Interviewer: The target is a flavodoxin-like domain-containing protein from a Spirochaetales bacterium, possibly just one domain of it: MSFKTPGLIVWASRTGKTQLVCERVTEVLTGEGLLVESVHVSDFRGSPLSRPFLIAASPTYGSGDLHPDWDRLERSWRDADFHGLLAAVLGCGSLRYPQPFGAVEILETRLKNQGARLLIPSCKMDTLTGLRVRDCDPWALELARVLHAIEEES

The starting design is a 76-residue minibinder: DAELERRVAALVRQNMAALAAAGSEEEAERIIAKYYWLIEEVAAEFSPEVDLDNLDEEPFQEFYDYNMGFARRVKQ

Backbone model:
Amino acid sequence: MSFKTPGLIVWASRTGKTQLVCERVTEVLTGEGLLVESVHVSDFRGSPLSRPFLIAASPTYGSGDLHPDWDRLERSWRDADFHGLLAAVLGCGSLRYPQPFGAVEILETRLKNQGARLLIPSCKMDTLTGLRVRDCDPWALELARVLHAIEEES
Amino acid sequence: DAELERRVAALVRQNMAALAAAGSEEEAERIIAKYYWLIEEVAAEFSPEVDLDNLDEEPFQEFYDYNMGFARRVKQ
């Protein structure tokens, strides 16, 4: 018996690009037999620990910062205990900045510091040359493979 | 693409160094516009989707705000 509740994608997006990537990740994971629910970060309530996995997603602002819609939740996570949480991170950014994926790094650091298990390297989608949404497909497939392997171990 | 990343990173470093040395906000503005264009030119070599005749305004405004903020902080 596999994961019984859907995994979770919590996301923010400024221009819709990170949202489009999250939609494609949902399509790939669903095609691989995983249930996933996508929630805008401002609408998320409760703890991600109730879900079999979490994908956290944010674009990077030019200063290297998280999308401001993440501010409330990321701050609240500073006191959380995420041991046992299976997690992955993705985000859009631009190579024209010194820290093109600073938001990804902030989310990675928060989740890891609070004890979450980052399952695979984060998905970093550059927008300088235009967003090619399907470039996330290998990452999403690898995530599905890892999640299925963990499922089988339990 | 490693070549794209290498060329853009070099331009970013040059931009930051030039901004740190700028003597006025007017000079900083010229530097920002110059390096935005140089970076877009490199991007256009790697992607037909980058249209140098029709660049989006929002990415430039973000780039400007970040770099002018940096230039002002360095002079503090």

Where do they meet?

Designer: Mostly on the target's loops. The binder's helix 1 lies against target L95, R96 and P98, while helix 2 and the following loop reach R96, L128 and T129. Helix 3 covers target R14, G62, S63 and the stretch from R96 to P98. Nothing here is measured: the structures and all effects on binding come from a model's predictions.

Interviewer: One variant combines E62Q and F63V, both in helix 3. How does it fare?

Designer: Predicted affinity is lower. Binder E62 forms a salt bridge with target R14, whereas neutral Q62 only grazes target Y97. Binder F63 packs on target R96 and Y97, and its backbone hydrogen-bonds to Y97; the smaller V63 keeps only the R96 contact. Either loss could matter, and the starting design stays.

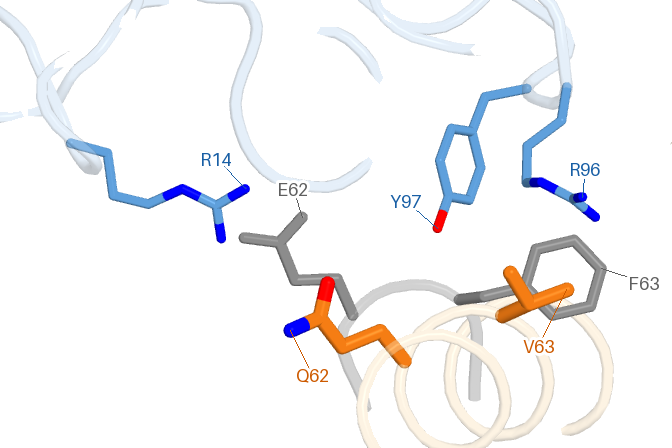
F63V and E62Q near target R14, R96 and Y97, with old side chains in gray, new ones in orange and target residues in blue. Here and below, any dashes link polar atoms that lie close in one sampled model; the text goes by what most predictions agree on, which may be fewer bonds.

Interviewer: What about E40M in helix 2, together with F63Y?

Designer: This pair has higher predicted affinity and becomes the best design so far. Binder position 40 trades a salt bridge with target R96 for packing against L128, a natural partner for methionine. Y63 remains aromatic and keeps the R96 contact and backbone hydrogen bond, though not the packing on Y97. The substitutions arrive together, so neither can take the credit.

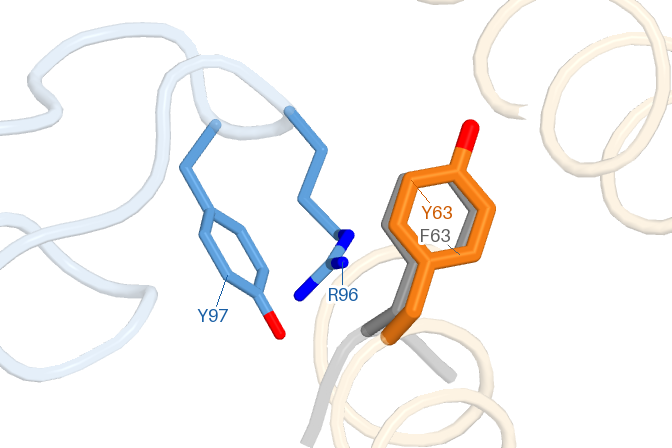
F63Y beside target R96 and Y97.

Interviewer: And E49V, in the loop after helix 2, with E62N?

Designer: Predicted affinity is far lower, and the model cannot place the binder with confidence. Binder E49 only brushes target T129 and R132, while E62 pairs with R14. Removing these acids may weaken attraction to the target's arginines, but there are no reliable new contacts to inspect. The pair is dropped.

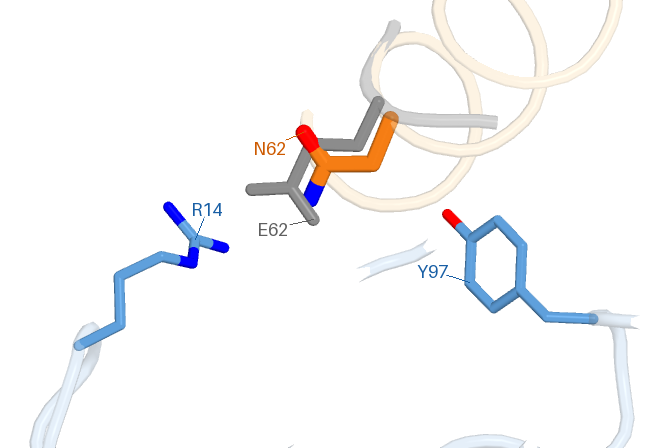
E62N near target R14 and Y97, with the variant laid onto the earlier design's pose.

Interviewer: What does P59E do in helix 3?

Designer: It gives higher predicted affinity and is carried forward. The proline hardly reaches target R96 and Y97, but glutamate forms a salt bridge with R96, the arginine that lost its acidic partner with E40M. Binder Y63 also gains packing on Y97, while I39 loses its R96 contact. The new charge pair may help, as may removing the proline itself.

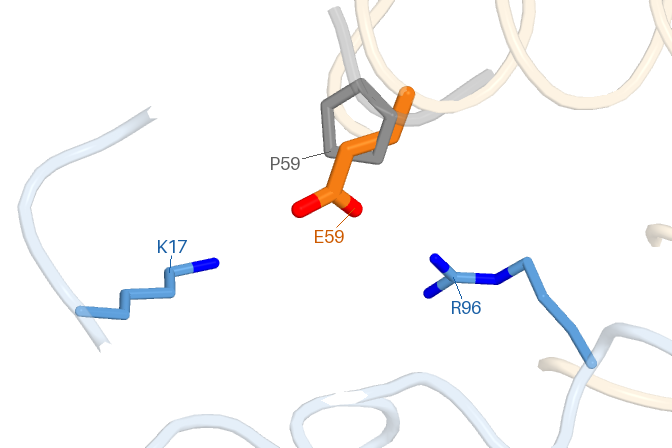
P59E with target K17 and R96.

Interviewer: Suppose M16F in helix 1 is paired with S47D in the loop.

Designer: Then predicted affinity is much lower, and neither is kept. Binder F16 rests on target P98, as methionine does. D47 still touches target T129 and gains a salt bridge with R132, and binder E59 gains one with K17. However, the serine's hydrogen bond to the T129 backbone disappears. That loss may outweigh the added charge pairs, although the phenylalanine could also be responsible.

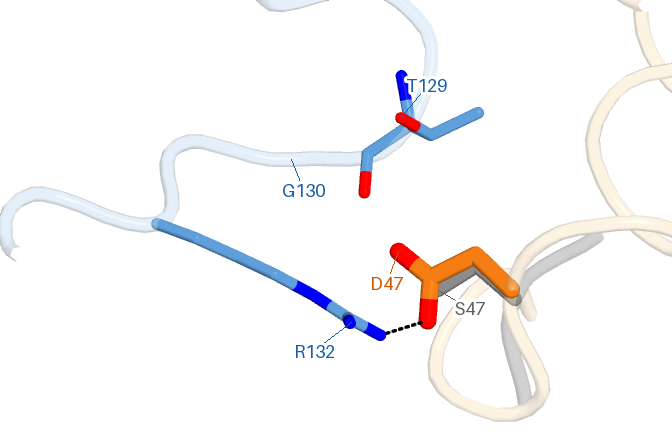
S47D among target T129, G130 and R132.

Interviewer: How about S47L alone?

Designer: Predicted affinity is again far lower, this time without a dependable pose. Binder S47 sits against target T129 and hydrogen-bonds to its backbone. Leucine is bulkier and has no hydroxyl, so I infer that this spot suits a small side chain able to donate a hydrogen bond, which would fit the aspartate result too. Serine stays.

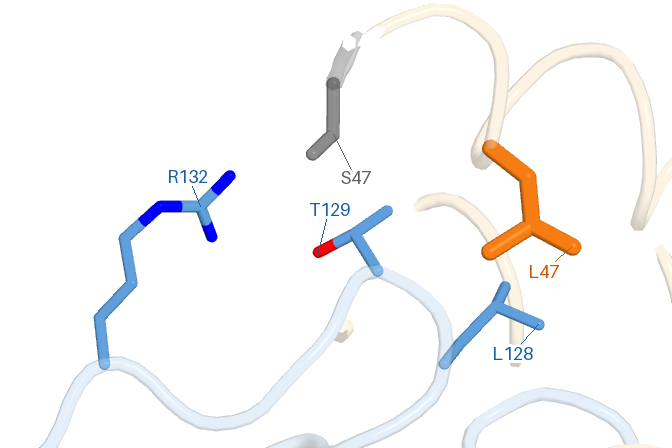
S47L near target L128, T129 and R132, with the variant overlaid on the earlier design's pose.

Interviewer: What happens with V12W in helix 1?

Designer: The variant has far lower predicted affinity, and no convincing complex emerges. Binder V12 nestles against target R96 and P98. Tryptophan probably needs more room than that loop leaves, so the compact valine is retained.

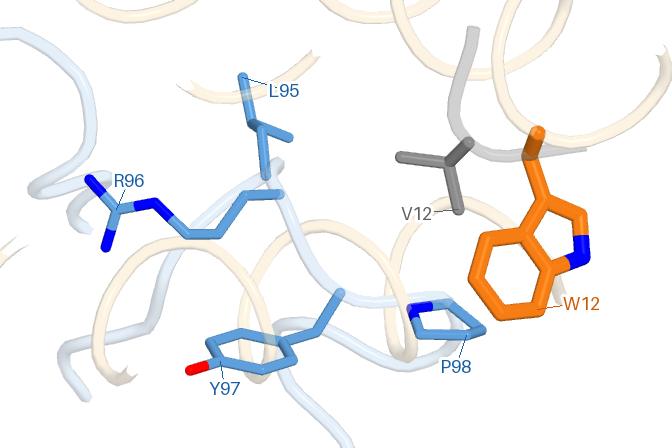
V12W beside target L95, R96, Y97 and P98, with the variant placed on the earlier design's pose.

Interviewer: And E62W in helix 3?

Designer: Predicted affinity is about the same. The salt bridge with target R14 gives way to tryptophan packing on that arginine, whose flat charged group can lie against an aromatic ring. Elsewhere, binder I39 regains contact with target R96, and E59 pairs with K17. A negative charge at 62 therefore seems replaceable, but with no gain the best design so far keeps E62.

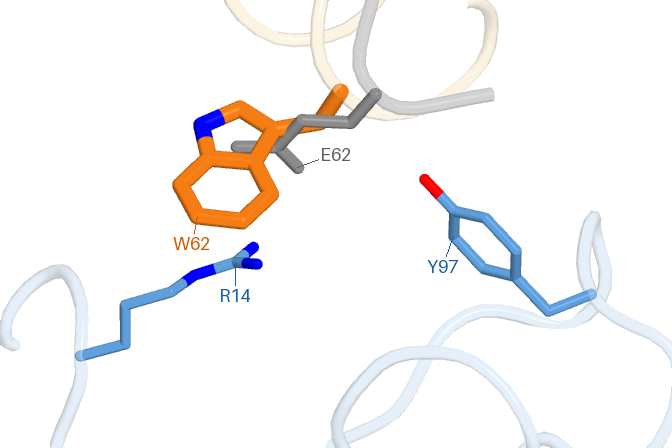
E62W next to target R14 and Y97.

Interviewer: What comes of reversing a charge in the loop, with E49K?

Designer: Much lower predicted affinity, with the binder's placement uncertain. Binder E49 makes only a glancing contact with target T129, which does not explain so large an effect. The acid may support the loop's shape or complement nearby target R132. Either idea also fits the variant containing E49V, and glutamate remains.

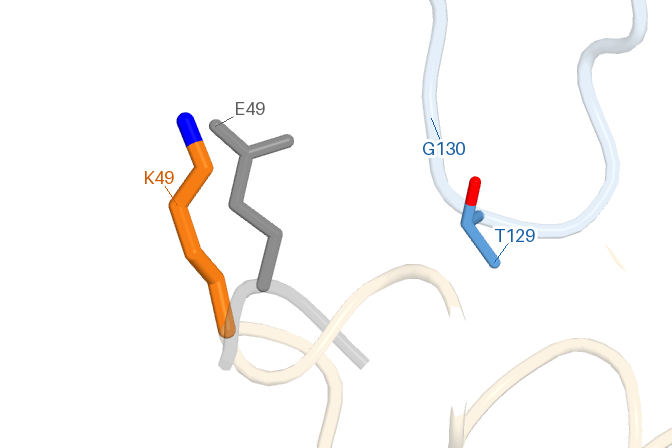
E49K near target T129 and G130, with the variant superimposed on the earlier design's pose.

Interviewer: Take Y36Q with F46M, both along helix 2.

Designer: For that pair, predicted affinity is far lower and there is no trustworthy pose. Binder Y36 by now scarcely touches target R96, and F46 has no stable contact with the target, so the interface offers little explanation. One or both rings may help hold the binder's own shape. Both stay.

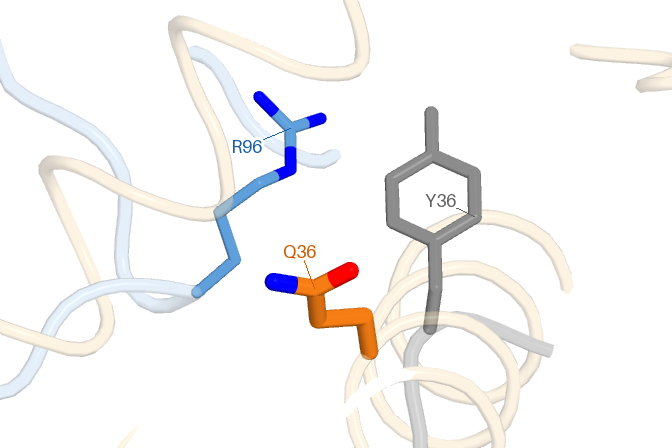
Y36Q near target R96, with the variant laid onto the earlier design's pose.

Interviewer: What if F46Y comes with S47Q?

Designer: Predicted affinity is much lower, the model settles on no clear arrangement, and the variant is set aside. Binder position 46, which has no lasting target contact, only gains a hydroxyl. Glutamine at 47 can donate hydrogen bonds, but may be too long to take serine's place against target T129. That fits the other substitutions at 47, without clearing F46Y.

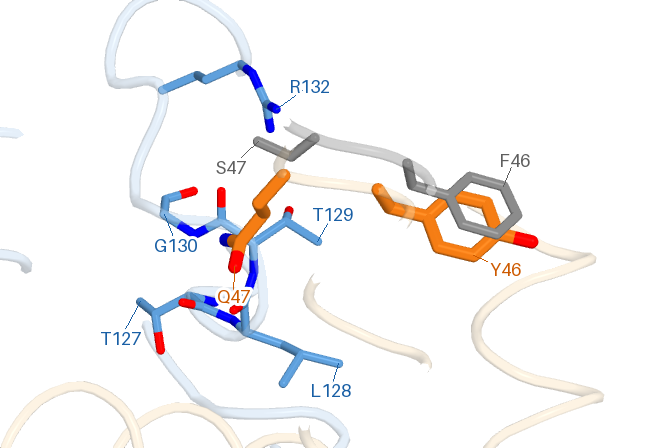
S47Q and F46Y near target T127, L128, T129, G130 and R132, with the variant overlaid on the earlier design's pose.

Interviewer: How does E62Q do alongside Y63N?

Designer: It comes out with lower predicted affinity and is not adopted. Binder Q62 hydrogen-bonds to target R14 in place of the salt bridge. N63 keeps the R96 contact and the backbone hydrogen bond to Y97, but no longer packs on Y97. Elsewhere in the binder, Y36 and I39 gain contact with R96 and E58 pairs with R14, while M40 leaves L128. As with F63V, losing the ring is a plausible cause, but both variants also carry E62Q.

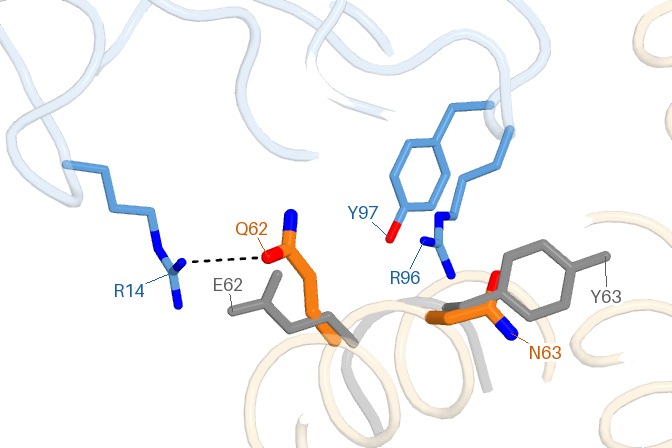
Y63N and E62Q with target R14, R96 and Y97.

Interviewer: What about A33R and W37R in helix 2?

Designer: Predicted affinity is higher, making this the best design so far. Neither binder position holds a steady contact with the target before or after, although binder E59 gains a salt bridge with target K17. That bridge also appears in variants that do not improve, so the contacts leave the gain unexplained. Arginine suits exposed helical positions, and the effect may come through the binder's own structure.

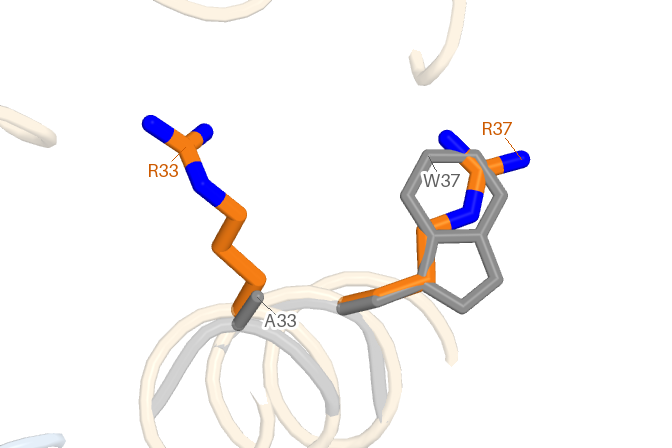
A33R and W37R, with no target residue close enough to be drawn.

Interviewer: And Y36V with I39T, in the same helix?

Designer: They give lower predicted affinity, so neither is carried forward. Binder V36 loses the tyrosine's faint contact with target R96. T39 still touches L128, but is smaller and more polar than isoleucine, a poorer match for a leucine. Binder M40 also loses L128, and E59 loses its salt bridge with R96, suggesting that the pair loosens the surrounding interface.

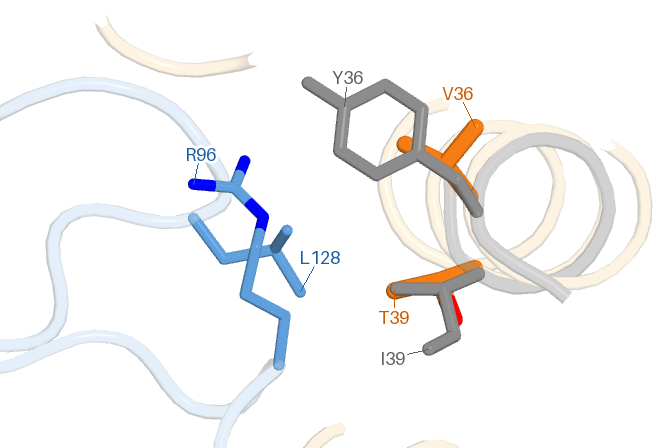
I39T and Y36V near target R96 and L128.

Interviewer: What does shortening an acid do, with E59D?

Designer: Predicted affinity is essentially unchanged. Binder E59 forms salt bridges with target K17 and R96, while the shorter D59 merely skims R96 and Y97. So the earlier benefit of P59E may owe more to nearby negative charge, or to losing proline, than to those particular bridges. E59 stays.

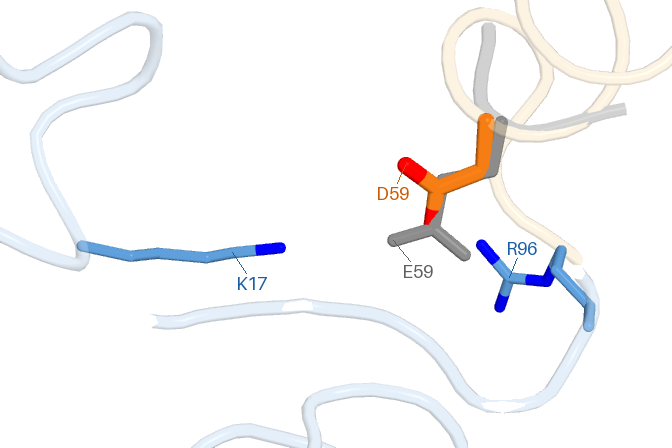
E59D with target K17 and R96.

Interviewer: How does E5W fare in helix 1?

Designer: There is no real change in predicted affinity. Binder E5 lies against target L95; tryptophan keeps that contact and also reaches F101, while binder L4 picks up T129. The position evidently has room for a large ring, but the extra packing brings no computed benefit, and E5 is kept.

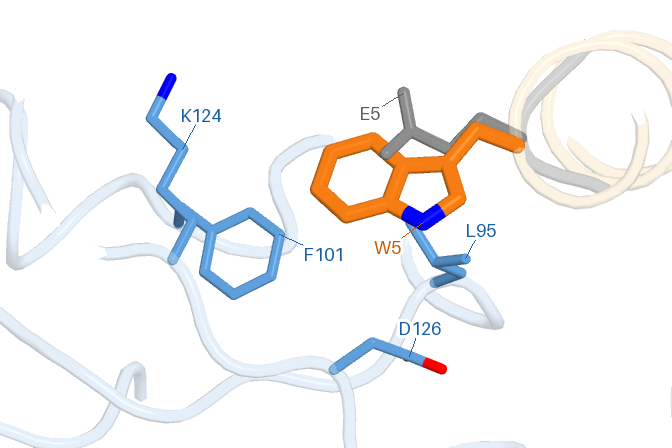
E5W among target L95, F101, K124 and D126.

Interviewer: Which design is best overall?

Designer: The one carrying A33R, W37R, E40M, P59E and F63Y. Its predicted affinity is far higher than the starting design's, and its interface is modelled with confidence. Its sequence is: DAELERRVAALVRQNMAALAAAGSEEEAERIIRKYYRLIMEVAAEFSPEVDLDNLDEEEFQEYYDYNMGFARRVKQ

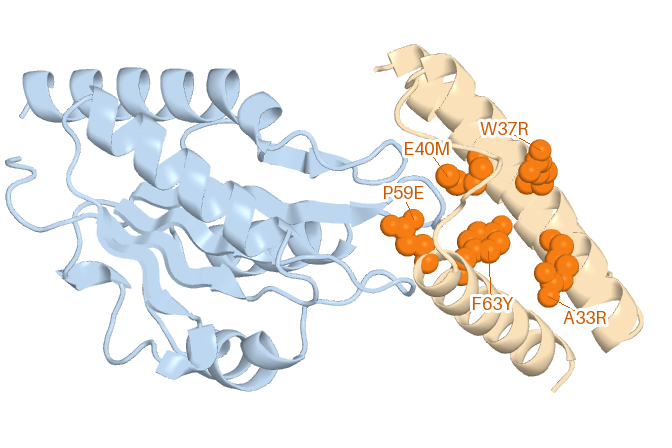
The whole final complex, with the target in pale blue, the binder in pale orange and side chains that differ from the start as orange spheres.

Interviewer: So what does this target want from a binder?

Designer: The predictions favor nonpolar cover for its loops. Binder L4, V8, V12 and M16 line the stretch around target L95 and P98, and I39, M40 and A43 gather around L128. Aromatic Y63 lies on target R96 and Y97, with Y66 spanning G62, S63, Y97 and P98. Against target T129 they favor a small serine at binder 47, even though its hydrogen bond is absent from the final model. Near target K17 and R96, either acid serves at binder 59, and R14 accepts glutamate or tryptophan at 62.

They argue against tryptophan at binder 12, larger residues at 47 and lysine at 49. More tentatively, since these changes come in pairs, they favor keeping the aromatics at 36, 46 and 63, isoleucine at 39 and the arginines at 33 and 37. An added salt bridge or extra packing does not by itself ensure higher predicted affinity.